# Editing a minibinder against DNA polymerase III subunit chi

The starting design is a 92-residue minibinder that lays its β-sheet against a largely loop-built surface of the target, DNA polymerase III subunit chi from Pseudomonadota. Every structure and outcome here is a computed prediction, not a measurement.

Target (chi): MTQIDFYTHAEDKLQTACTLAGKAMAIDLRVLMLTADTAMAARIDQLLWNYPATAFIPHCRFGDPLADVTPVIIDHRADQMMANGPHDDLLVNLCSDCPPIFSRFQRVIEIVGMDDDDRQLARERFRFYRDRGYEIRTHDIGKMSGKGSGGDGGNGAVRHEE

Starting binder: ETFEYRADPDEVPELAPDLRVAAYRKRDAADGRLRYYVFVRYRGEEYAFEADRPSPDTLRLFPYPGAPNSKLSAFSEAILRQIVARALELLR

The binder's Ala22, Phe39 and Arg41 cover a hydrophobic patch formed by chi's Trp49, Phe56, Pro58 and Pro71. From the binder's second strand, Arg20, Tyr24 and Lys26 hydrogen-bond to the target backbone. Each step edits the incumbent, the best binder so far.

## Step 1: V21L, R25Y, R41F

Binder Val21 grazes chi's Phe56, Arg25 forms a salt bridge with chi's Asp28, and Arg41 lies against chi's Trp49 and Phe56. The variant ranks worse, so the start remains the incumbent. No reliable placement emerges, leaving no contacts to explain why.

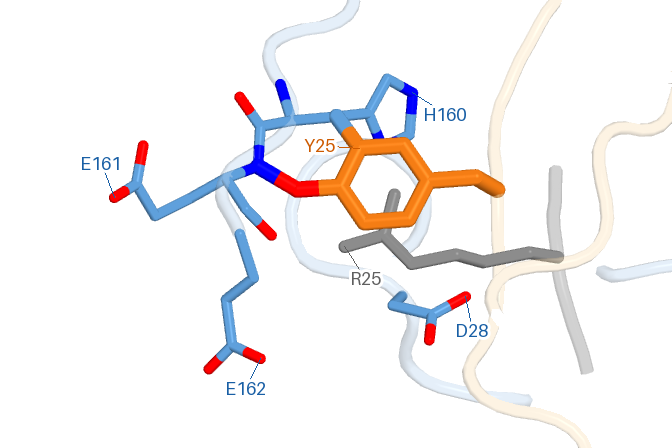
R25Y near chi's Asp28, with the old side chain gray, the new one orange and target residues blue. Dashes in these pictures mark polar contacts in a single prediction; some don't hold up in repeat predictions, and the text doesn't count them.

## Step 2: K26M, R35K, E46M

Binder Lys26 hydrogen-bonds to chi's Asp68 backbone, Arg35 has no lasting contact, and fourth-strand Glu46 touches chi's Trp49. The result ranks better and becomes the incumbent. Met46 keeps that contact, Met26 brushes chi's Arg30, and binder Phe39 reaches chi's Val69. Methionine plausibly suits the aromatic neighbor better than glutamate, though no edit is isolated.

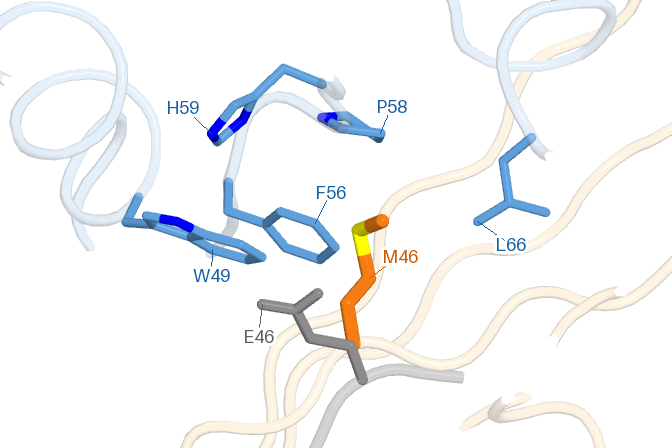
E46M beside chi's Trp49, Phe56 and Pro58.

## Step 3: R20L, F39V, Y64A

Binder Arg20 hydrogen-bonds to the backbone of chi's Trp49 and Ala55. Third-strand Phe39 covers chi's Phe56, Pro58 and Val69, while loop residue Tyr64 meets chi's Leu66 and Val69. The variant ranks about level and is set aside. The pose shifts, Leu20 and Val39 still touch chi's Phe56, and Ala64 disengages. New contacts from binder Tyr24 and Met26 may offset the lost bonds.

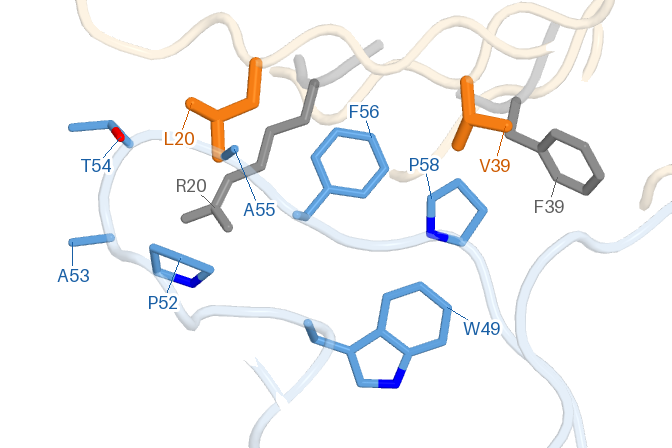
R20L and F39V near chi's Trp49, Ala55, Phe56 and Pro58.

## Step 4: R20H, V21E, R86K

Binder Arg20 holds its backbone bonds, Val21 skims chi's Ala55 and Phe56, and helical Arg86 grazes chi's Thr54. This design scores far below the incumbent and cannot be placed reliably. Histidine may be too short for arginine's bonds, and glutamate may sit poorly beside nonpolar residues.

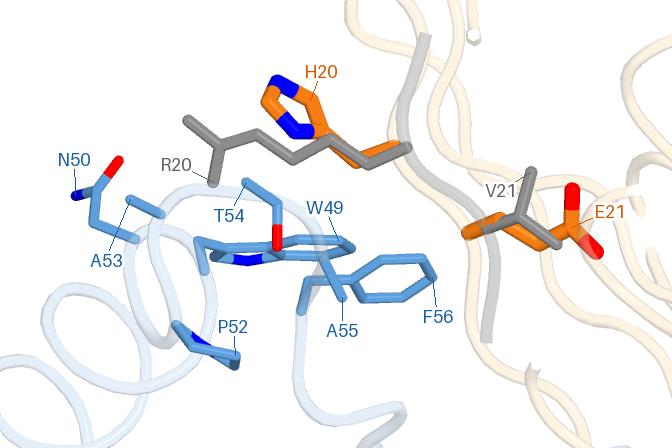
R20H and V21E, overlaid on the earlier pose, near chi's Trp49, Ala55 and Phe56.

## Step 5: Y24A, A29R

Binder Tyr24 hydrogen-bonds to chi's Val69 backbone and touches its Pro71, while loop residue Ala29 has no steady partner. The pair scores above the incumbent and is kept. Arg29 forms a salt bridge with chi's Asp88 and bonds to its Pro86 backbone, despite approaching its positive Arg30. Ala24 retains the proline contact and may make room for binder Met26, which settles onto chi's Val69, Thr70 and Pro71.

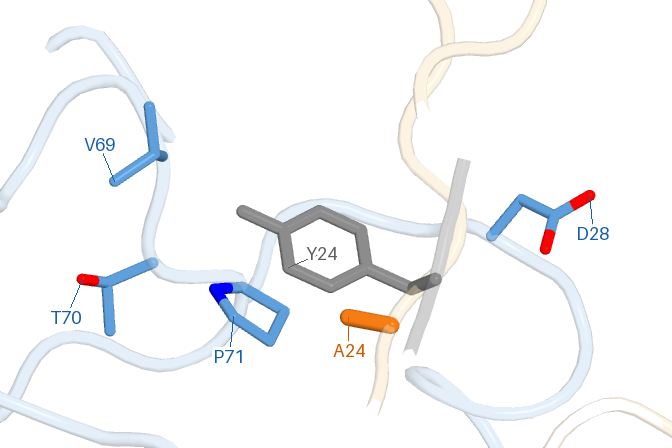
Y24A beside chi's Val69, Thr70 and Pro71.

## Step 6: L19A, R33E

Neither Leu19 nor Arg33, on the binder's second and third strands, steadily touches chi. The variant ranks far better and takes over. Neither replacement touches chi either, but binder Arg20 adds a bond to chi's Ala53 backbone and Ala24 reaches chi's Met25. The effect seems indirect, and the contacts do not explain its size.

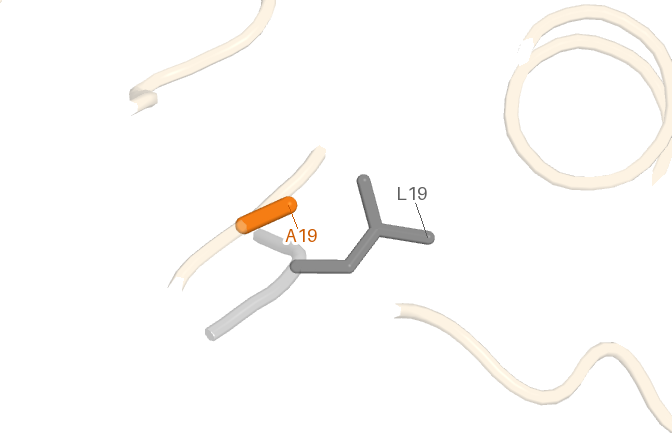
L19A, with no target residue close enough to draw.

## Step 7: E14R, K71R, I79M

Glu14 and Lys71 lie in binder loops and Ile79 in the helix, all without stable target contacts. The ranking hardly moves, and the incumbent stays. The replacements also remain off the interface, which probably explains the tie.

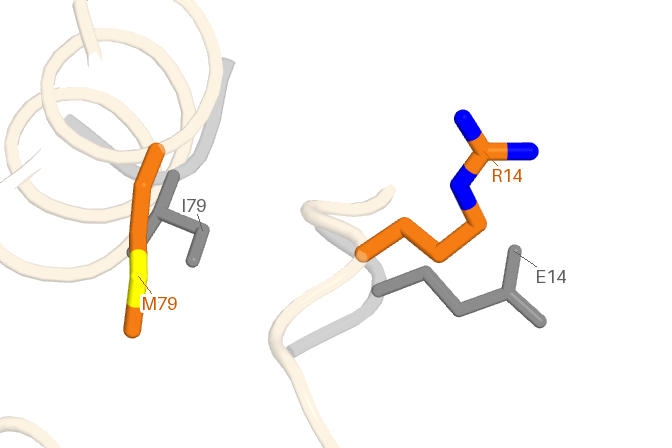
E14R and I79M, with no target residue in drawing range.

## Step 8: A23V, Y36L, R81E

Binder Ala23 lightly touches chi's Met25, while Tyr36 in the sheet and Arg81 in the helix have no steady target partners. These edits rank better and carry forward. None of the new side chains engages chi, though binder Pro68 now meets chi's Pro65. A subtle adjustment of the fold is possible, but the cause is unclear.

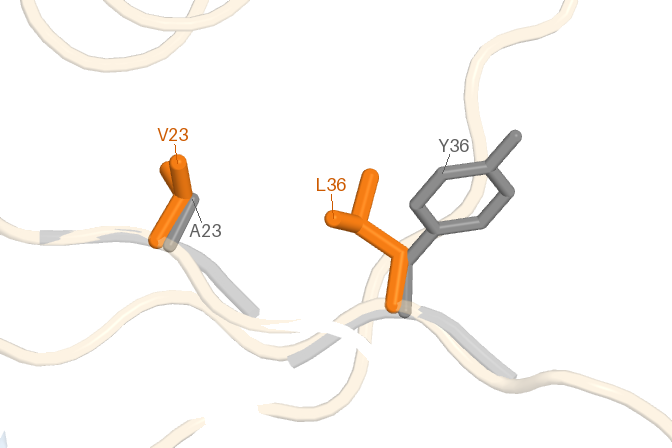
A23V and Y36L, with no target residue near enough to show.

## Step 9: R20A, A24Y, R29N

Binder Arg20 bonds to chi's backbone, Ala24 nestles against chi's Met25 and Pro71, and Arg29 pairs with chi's Asp88 and Asp89. The combination ranks far worse. Ala20 keeps only a contact with chi's Phe56, Tyr24 bonds to chi's Asp28 backbone, and Asn29 bonds to chi's Arg30. These apparently cannot replace the arginines' hydrogen bonds and salt bridges.

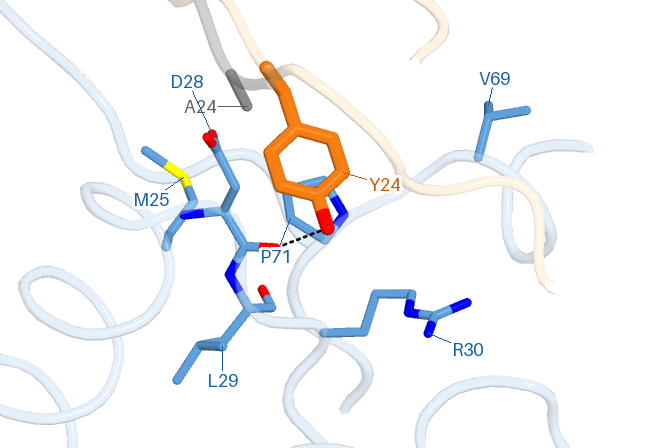
A24Y among chi's Met25, Asp28 and Pro71.

## Step 10: Y37W, P68K, L90K

Binder Tyr37 rests on chi's Val69 and Pro68 on chi's Pro65, while helical Leu90 makes no lasting contact. The result is roughly a tie and is not adopted. Trp37 preserves the valine contact, Lys68 lets go, and Lys90 skims chi's Thr54 and Ala55. Either aromatic seems adequate at position 37.

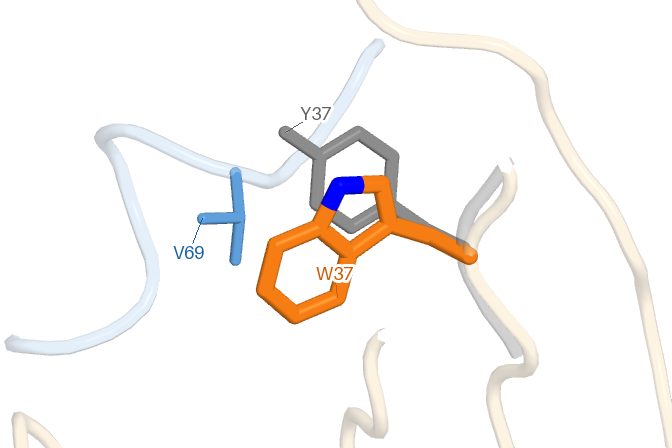
Y37W beside chi's Val69.

## Step 11: R20W, A22I

Binder Arg20 bonds to chi's Trp49 and Ala55 backbone, and Ala22 sits against chi's Phe56 and Pro58. The pair scores far below the incumbent. Trp20 leans on chi's Thr54 and Phe56 without those bonds. Ile22 keeps alanine's partners, but binder Ala24 loses its own, suggesting that added bulk displaces the strand.

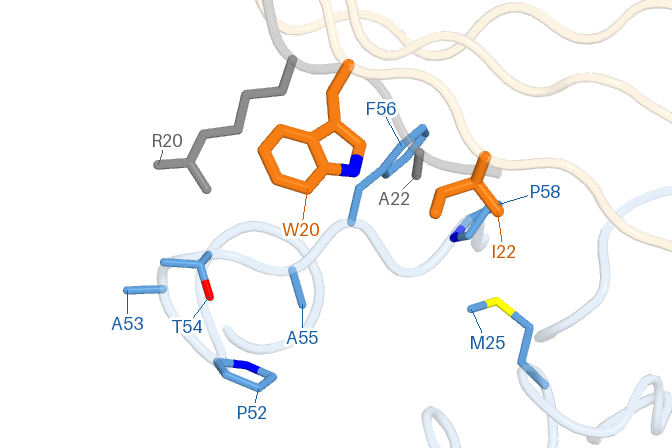
R20W and A22I near chi's Thr54, Phe56 and Pro58.

## Step 12: M26L, R27L, F39N

Binder Met26 spans chi's Arg30, Val69, Thr70 and Pro71, Arg27 makes a backbone hydrogen bond to chi's Arg30, and Phe39 covers the hydrophobic patch. The variant ranks worse. Leu27 keeps the bond, Leu26 loses chi's Thr70, and Asn39 touches only chi's Pro58 and Val69 backbone. Reduced nonpolar coverage is a likely cost.

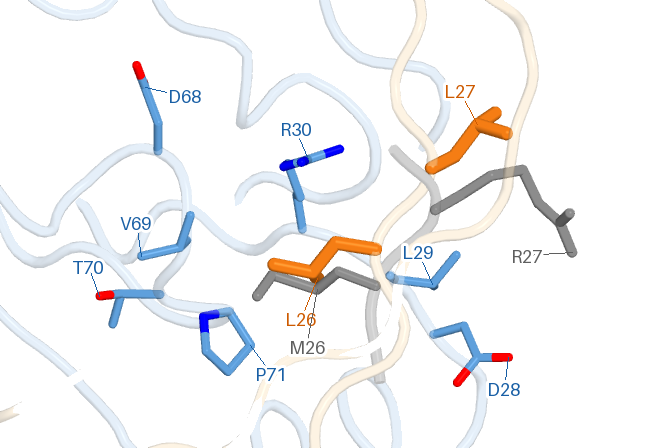
M26L and R27L near chi's Arg30, Val69, Thr70 and Pro71.

## Step 13: M46Y, A48M, R86L

Binder Met46 now reaches chi's Trp49, Phe56, Pro58, His59 and Thr70. Ala48 touches chi's Leu66, and Arg86 hydrogen-bonds to chi's Thr54. This set scores below the incumbent. Tyr46 retains only the aromatic partners, Met48 moves to chi's Val69, and Leu86 loses contact. Binder Phe39 also sheds contacts, perhaps because larger neighbors prop the sheet away.

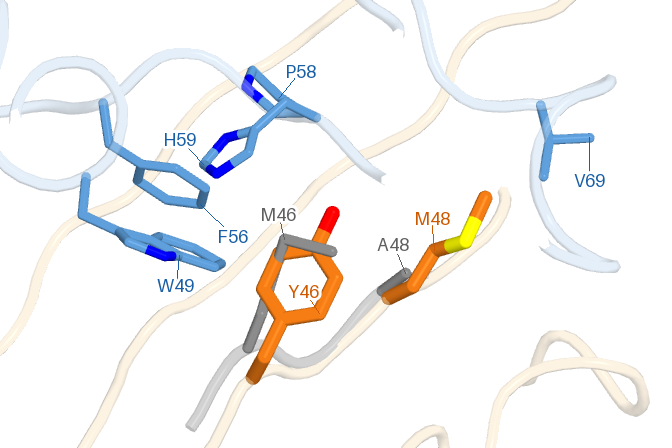
M46Y and A48M near chi's Trp49, Phe56 and Val69, with the old binder overlaid on the new pose.

## Step 14: A24Y, M26L

Binder Ala24 and Met26 share chi's Pro71, with methionine also covering chi's Arg30, Val69 and Thr70. Together the edits rank far worse. Tyr24 keeps alanine's contacts, but Leu26 holds only chi's Arg30. Leucine reaches more of chi beside alanine in step 12, so tyrosine may be crowding it out.

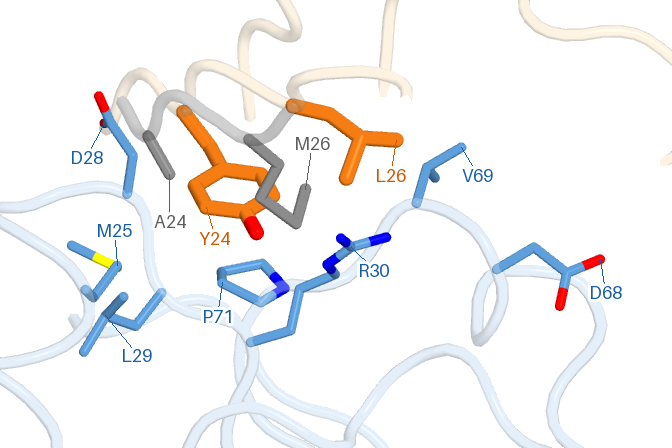
M26L and A24Y near chi's Met25, Arg30, Val69 and Pro71.

## Step 15: M26Y, R27E, R41L

Binder Met26 lies across chi's Val69 to Pro71, Arg27 bonds to chi's Arg30, and Arg41 flanks chi's Trp49 and Phe56. The design scores below the incumbent. Tyr26 bonds to chi's Val69 backbone but gives up its Thr70 and Pro71, and Glu27 disengages. Leu41 retains arginine's partners, so the second-strand losses are the likelier cause.

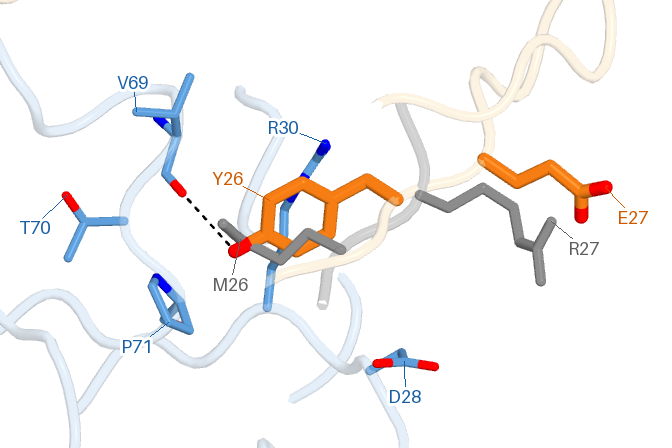
M26Y and R27E near chi's Asp28, Arg30 and Val69.

## Step 16: R25I, R41K

Binder Arg25 now only brushes chi's Asp28, while Arg41 lies along chi's Trp49 and Phe56. The variant ranks worse and is dropped. Both replacements touch the same partners, but binder Leu34, Met46 and Arg86 each lose an interaction. Isoleucine may suit the acidic neighbor poorly, or lysine may fit the rings less well than arginine's flat end.

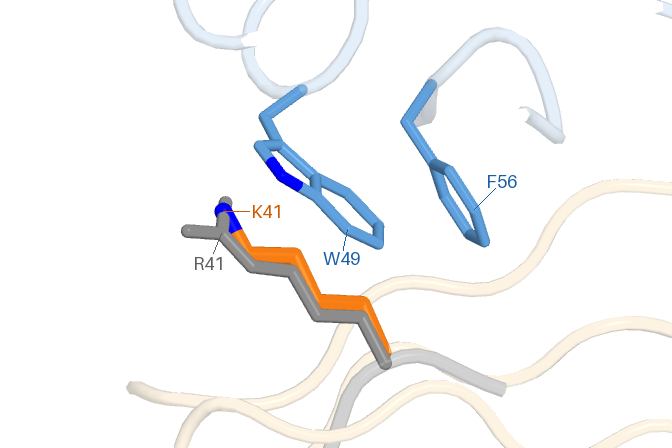
R41K beside chi's Trp49 and Phe56.

## The final design and what chi wants

The best design comes from step 8 and ranks far better than the start, with a confidently predicted interface. It carries L19A, A23V, Y24A, K26M, A29R, R33E, R35K, Y36L, E46M and R81E.

Final binder: ETFEYRADPDEVPELAPDARVAVARMRDRADGELKLYVFVRYRGEMYAFEADRPSPDTLRLFPYPGAPNSKLSAFSEAILEQIVARALELLR

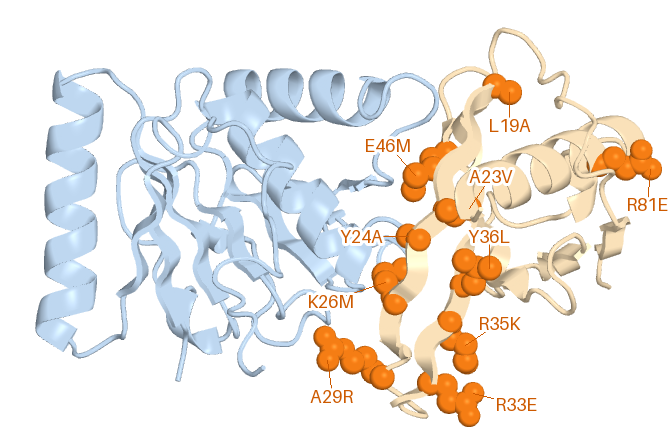
The final complex, with chi pale blue, the binder pale orange and side chains that differ from the start as orange spheres.

The predictions favor a sheet with a close-fitting nonpolar center. On the binder, that means small alanines at 22 and 24, flexible methionines at 26 and 46, and phenylalanine at 39, together covering chi's Trp49, Phe56, Pro58 and Val69 to Pro71.

Around that center, they favor binder arginines: position 20 for chi's Trp49 and Ala55 backbone, 29 for chi's Asp88 and Asp89, 41 for its aromatic rings, and 86 for its Thr54. Leucine at 20 is tolerated in one shifted pose, and positions outside the interface can also matter.

Because the edits come in groups, single-residue preferences remain inferences. With that caveat, the predictions argue against bulk at binder positions 22 and 24, leucine or tyrosine at 26, tyrosine at 46, a small polar residue at 39, and giving up the surrounding arginines without compensating contacts.